Student: The target is a polysaccharide deacetylase from Lactobacillales.

Target sequence: MRYFLPTAWHVTSQISPGKHVALTFDDGPNPNTTPQVLQILAQAQIHATFFMVGRNVTTYPQLARRVAQAGHEIGNHTYDHPQLSNLTATQVDQELTMTDVAIYQATGTWPRLMRPPYGSIDQTSVAIAGRPIIQWTVDSEDWKSQNAAMILRMIQQTTTPGAIILLHDIQPVTVAALPNIISYLQAQGYQFVTIDDLIAQPLFSQWQYFGLGDQRSY

Starting minibinder: MIDLTEAELDELFEKYGSRLLERWSAASPESGRLARDLLAVYPSLTHKGRAAFVEVIKHIDEAFDR

This is the structural model for those sequences.
Amino acid sequence: MRYFLPTAWHVTSQISPGKHVALTFDDGPNPNTTPQVLQILAQAQIHATFFMVGRNVTTYPQLARRVAQAGHEIGNHTYDHPQLSNLTATQVDQELTMTDVAIYQATGTWPRLMRPPYGSIDQTSVAIAGRPIIQWTVDSEDWKSQNAAMILRMIQQTTTPGAIILLHDIQPVTVAALPNIISYLQAQGYQFVTIDDLIAQPLFSQWQYFGLGDQRSY
Amino acid sequence: MIDLTEAELDELFEKYGSRLLERWSAASPESGRLARDLLAVYPSLTHKGRAAFVEVIKHIDEAFDR
């Protein structure tokens, strides 16, 4: 059974001050590209949110630690990047719990957020996750287009205040596009924040967040 | 959980850790081995880490009981 609540308690994005956006990066860490993303973010003096795959954290724990030490938020992106709706309840538990522990061992921080691979989640997985589920407003399609100009164009066409922008720090094309993405959004008056700062209210477990003012119970 | 003593956390960990081990072992012998390796991390964690671990495995156990 899906929990769609017609409620008036949606986060009021139009009342919140300022133009904010959250850059989010899936699938890392990657030893070749993640350091370049970190350098670009540091040069721009902004913070982002990284949804890490547990297998990669286990392989590159010092790189995961570098991401945390740079002040970025880290979330759980499962251990093996499976489609969670294809798994048994026990397999979902394994994917999330093993990744939580891997992230904690690497960084000293227990991830409060998760993003399901492919954005795909079902009622069982939501219940097991027991934490806020972060989706996106803007899909950069970096993984598909493999073209920095097309990535930038997608950002230009679809970004609105309060957007959660989906990128992948494992993609060299994303590294290539990122300085222009940041420059464009700054020129439009956006400030970059982590997910926690974007919503600026308690994130509820078992809710999906597509952007400021767009949360859905499952 | 962070307000609990080490003894209280350990008691909850034994309870919910054993249930996690039982569930994963029932799924397959490999899952049982993964559960043992995962649970073995607990003693090396700080108080804050132990509290977080217990909170997660307790929540998961309750989701299976719903």

Tutor: Every structure and outcome here comes from computational prediction, and none from measurement.

Student: The binder's H59 hydrogen-bonds to the backbone of target A127 and rests against G130. Which way does binding move with H59R?

Tutor: Downward: predicted binding deteriorates. Arginine still meets target G130, but its hydrogen bond shifts to that residue's backbone. Elsewhere, binder F64 gains target T90, while binder L38 loses target M98. Histidine's shorter reach may suit the A127 backbone better.

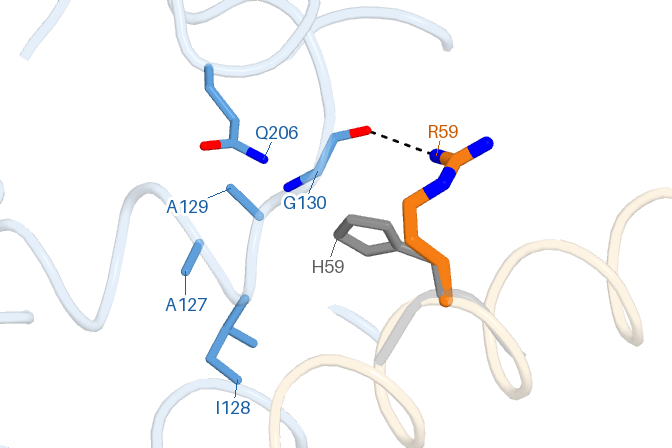
H59R near target A127 and G130, with the old side chain gray, the new one orange and target residues blue. Here and below, any dashes link polar atoms that lie close in one sampled model; the text goes by what most predictions agree on, which may be fewer bonds.

Student: Binder L34 lies against target M98, and binder R66 grazes target A127. Is L34E+R66Y an improvement or a regression?

Tutor: A large predicted regression, with no reliable placement of the binder. Putting a charge against the greasy methionine is a plausible cause, but the two changes can't be separated.

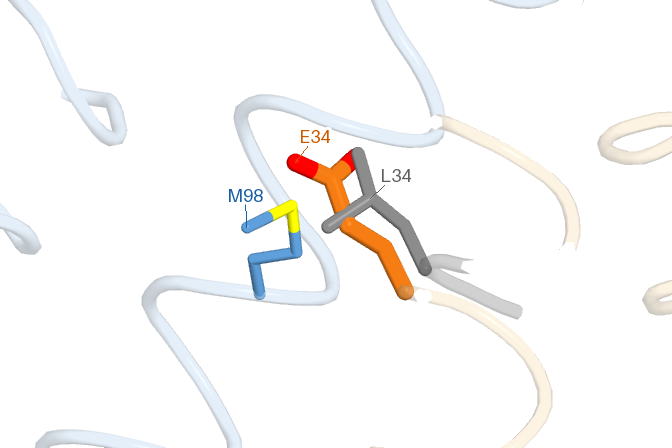
L34E beside target M98.

Student: G49, in the binder's third helix, only brushes target Y104 and W110. Is the G49Q variant a stronger binder?

Tutor: No, it is predicted to be far weaker, and its position on the target becomes uncertain. Having no side chain probably lets glycine bring this helix close to the two aromatic rings.

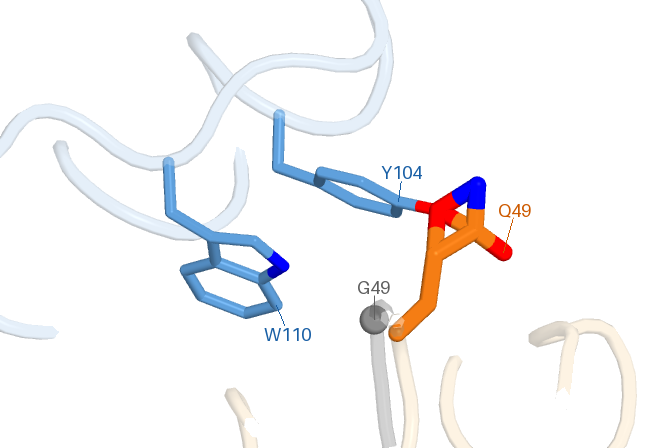
G49Q beside target Y104 and W110.

Student: R23, in the binder's first helix, forms a salt bridge with target D93. Can I order R23E without worrying about losing binding?

Tutor: No, binding is expected to drop sharply, and no convincing complex emerges. Reversing the charge removes the salt bridge and probably repels the aspartate.

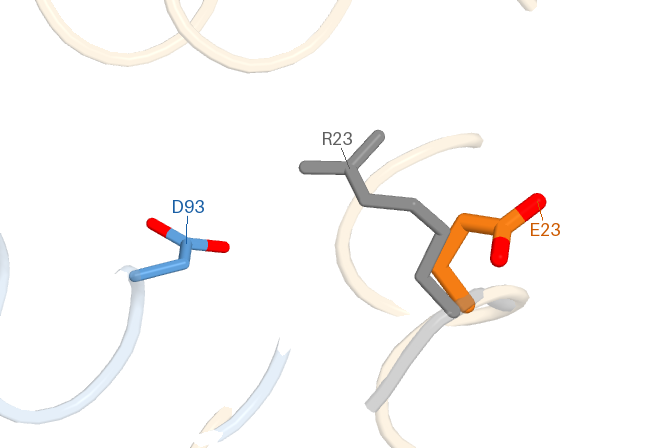
R23E beside target D93.

Student: R66, at the binder's tail, makes only glancing contact with target A127. Should R66P be avoided?

Tutor: Yes, modelled binding drops. Proline makes no lasting contact with the target, though losing so faint a touch hardly explains the result.

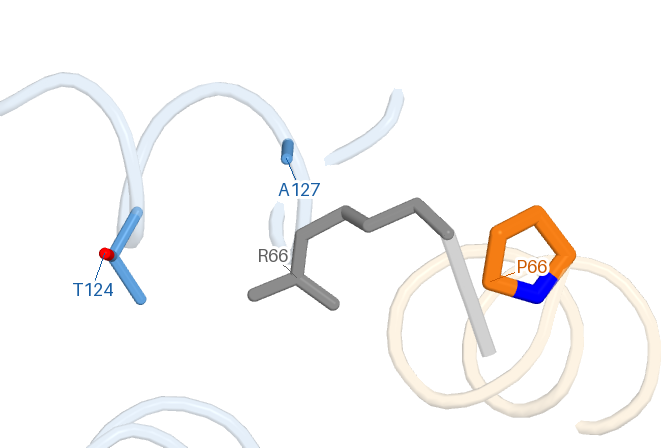
R66P near target T124 and A127.

Student: Quick sanity check on H59F, replacing the histidine that bonds to target A127's backbone: gain, loss, or wash?

Tutor: A predicted loss. Phenylalanine still rests on target G130 but cannot make the hydrogen bond. Both replacements for H59 give up the bond to A127, which suggests that it matters.

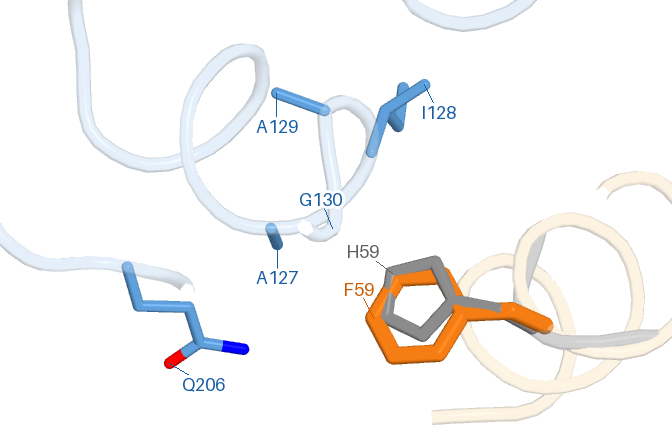
H59F near target A127 and G130.

Student: L38, in the binder's second helix, nestles against target T97, M98 and V101. In which direction does L38Y take binding?

Tutor: Downward, in the prediction. Tyrosine keeps target M98 and V101 but loses T97. Binder W24 trades target T90 for T97, and binder L34 loses target M98. The larger ring seems to disturb the packing around it.

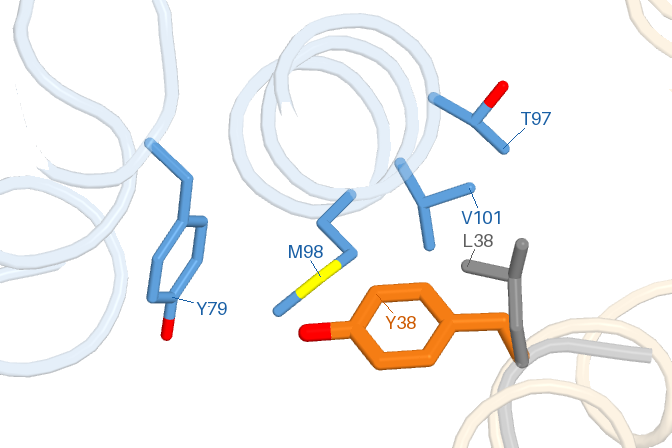
L38Y among target Y79, T97, M98 and V101.

Student: L38W+A63I changes that same leucine and a binder alanine that skims target A127 and I128. Improvement or regression?

Tutor: A severe computed regression, leaving no trustworthy bound structure. Tryptophan may crowd the site, as tyrosine seems to, but the isoleucine could also contribute.

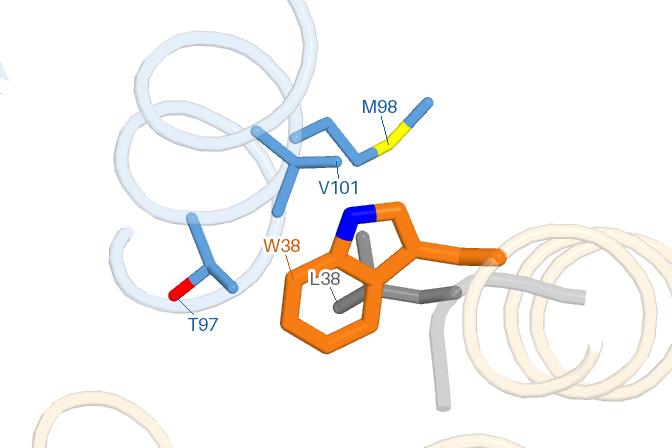
L38W beside target T97, M98 and V101.

Student: I60, in the binder's third helix, leans on target D93. Does I60R bind more strongly?

Tutor: No, it is predicted to bind about as well. Arginine forms salt bridges with target D93 and D100 and hydrogen bonds to T97 and the I128 backbone, while binder F64 picks up target T90. The nearby positive charge of target R131, or the cost of shedding water, may cancel those gains. The starting sequence remains the best design so far.

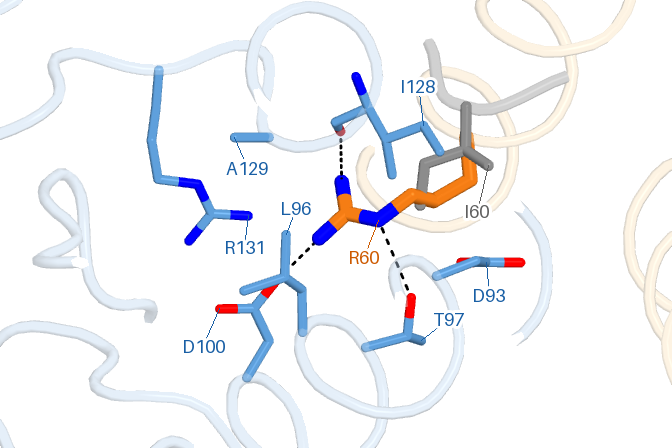
I60R among target D93, T97, D100, I128 and R131.

Student: Back to binder G49, just within reach of target Y104 and W110. Can I safely order G49W?

Tutor: No, expect a steep drop in binding, with no dependable docking arrangement. Since polar glutamine and aromatic tryptophan both fare badly here, lack of room is the likely problem.

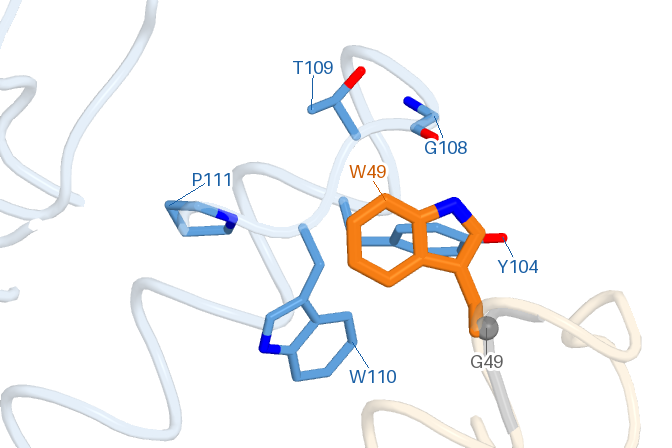
G49W laid onto the earlier design's pose, near target Y104, G108, T109, W110 and P111.

Student: Binder I60 contacts target D93, and binder F64 covers target A89 and I128. Should I steer clear of I60V+F64S?

Tutor: Not necessarily; it is neutral in the prediction, so it isn't carried forward. Valine keeps the D93 contact, serine has no stable partner, and binder H59 gains a hydrogen bond to target I128's backbone. Either the phenyl ring is dispensable or the other shifts make up for it.

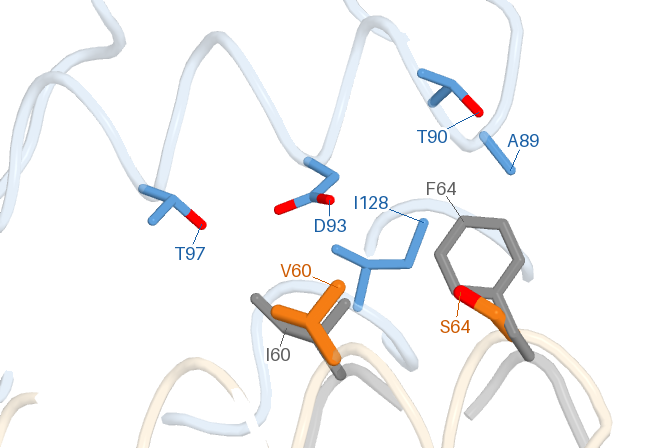
I60V+F64S near target A89, T90, D93 and I128.

Student: T46, in a binder loop, hydrogen-bonds to target Y104. Is T46P a gain, a loss, or a wash?

Tutor: A predicted gain, making this the best design so far. Proline only brushes Y104, and binder F64 adds a contact with target T90. The contacts don't explain the improvement; perhaps the loop takes a more favorable shape.

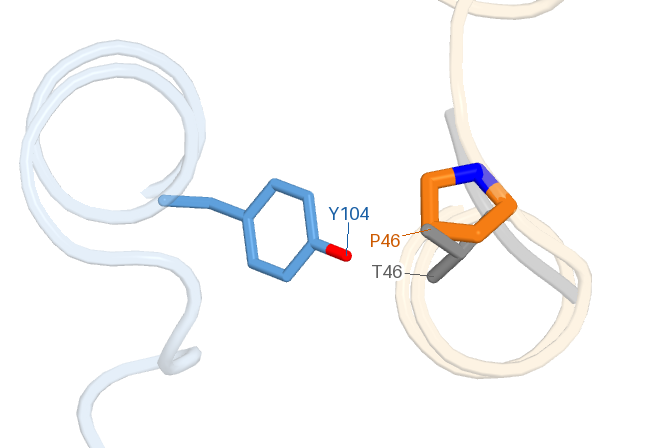
T46P beside target Y104.

Student: With T46P in place, binder I60 sits against target D93 and binder A63 against target I128. Which way does I60V+A63V move binding?

Tutor: Upward: computed binding improves greatly, and both changes are kept. V60 holds on to target D93, and V63 touches target A127 as well as I128. Binder L38 loses target T97, and binder F64 loses target I128. Less bulk at 60 and more at 63 may seat the helix better, but no variant tests either change alone.

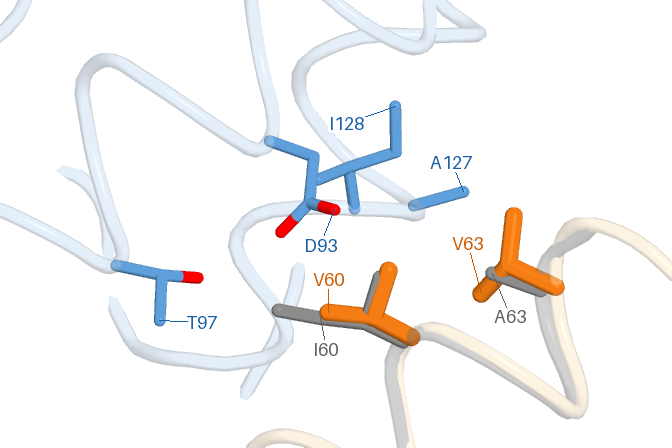
I60V+A63V near target D93, T97, A127 and I128.

Student: Binder R23 still pairs with target D93, and binder L38 touches target M98 and V101. Is R23Q+L38G an improvement or a regression over the best design so far?

Tutor: A major predicted regression, with no well-defined complex. Glutamine lacks the charge for a salt bridge, and glycine has no side chain to pack. Either loss, or both, could be responsible.

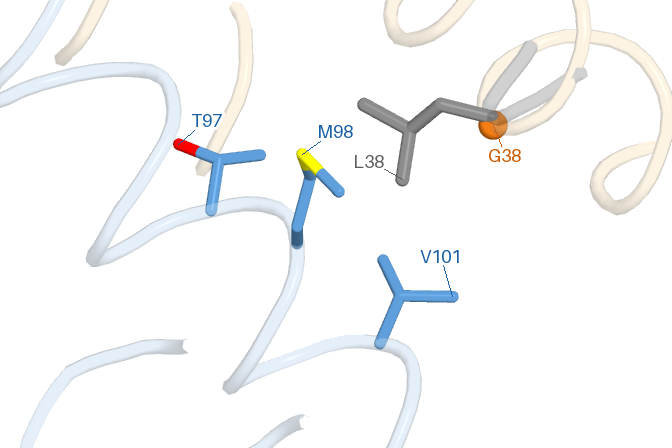
L38G laid onto the earlier design's pose, beside target T97, M98 and V101.

Student: V56, in the binder's third helix, rests on target W110. Is V56R a stronger binder?

Tutor: Yes, it is predicted to be stronger, and it is carried forward. Arginine retains target W110, forms salt bridges with D93 and D100, and hydrogen-bonds to T97 and the backbones of I128 and A129. These apparently outweigh the like charge of nearby target R131. Arginine at binder position 60 reaches the same aspartates without benefit, so 56 may offer a better approach, though the surrounding design also differs.

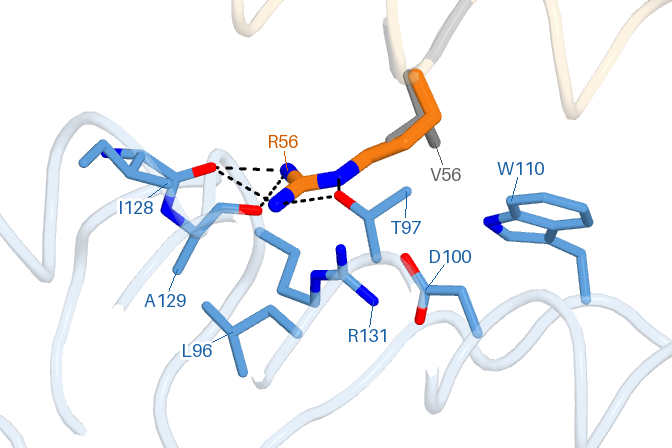
V56R among target T97, D100, W110, I128, A129 and R131.

Student: Binder P46 has only light contact with target Y104. Can I order P46D without sacrificing binding?

Tutor: Yes, binding is expected to hold steady, so the design keeps proline. Aspartate restores a hydrogen bond to Y104. Since threonine also makes one and proline does without, that bond doesn't appear to decide the ranking.

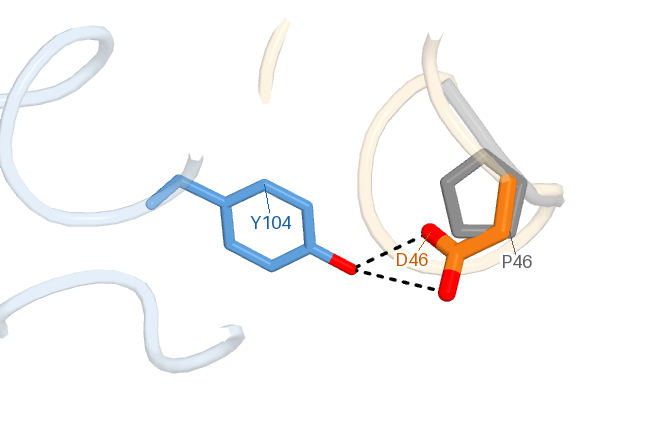
P46D beside target Y104.

Student: Which design is best overall?

Tutor: The one carrying T46P+V56R+I60V+A63V. It is predicted to bind far better than the start, with a confidently modelled interface.

Final sequence: MIDLTEAELDELFEKYGSRLLERWSAASPESGRLARDLLAVYPSLPHKGRAAFVERIKHVDEVFDR

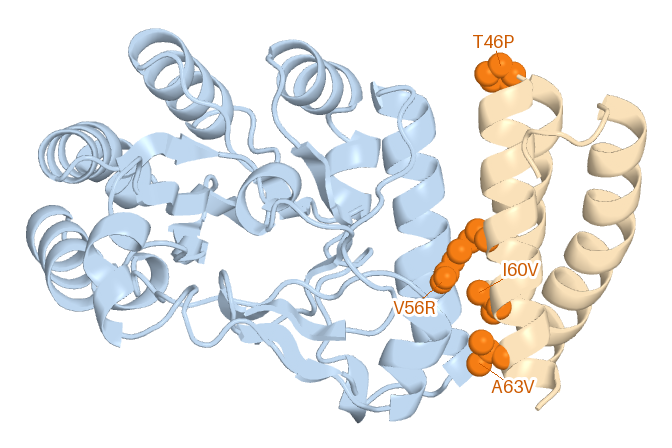
The whole final complex, with the target pale blue, the binder pale orange and side chains that differ from the start as orange spheres.

Student: What does this target want from a binder?

Tutor: The predictions favor positive charge aimed at the target's aspartates: binder R23 at D93, and binder R56 at both D93 and D100. Nonpolar packing surrounds them. Binder W24, L34, L38 and V41 line the target helix from T90 to Q105, while binder A52 and F53 meet target W110. Of these, only L38 is varied alone, and leucine beats tyrosine.

They also favor glycine at binder position 49, whose backbone hydrogen-bonds to target Y104 in the final design, and histidine at 59 for the target's A127 backbone. On the binder, valines at 60 and 63 do well as a pair, and 46 accepts proline or aspartate.

They disfavor a negative charge at binder position 23, bulky side chains at 49, arginine or phenylalanine at 59, and proline at 66. Paired changes also cast suspicion on glutamate at 34 and on tryptophan or glycine at 38.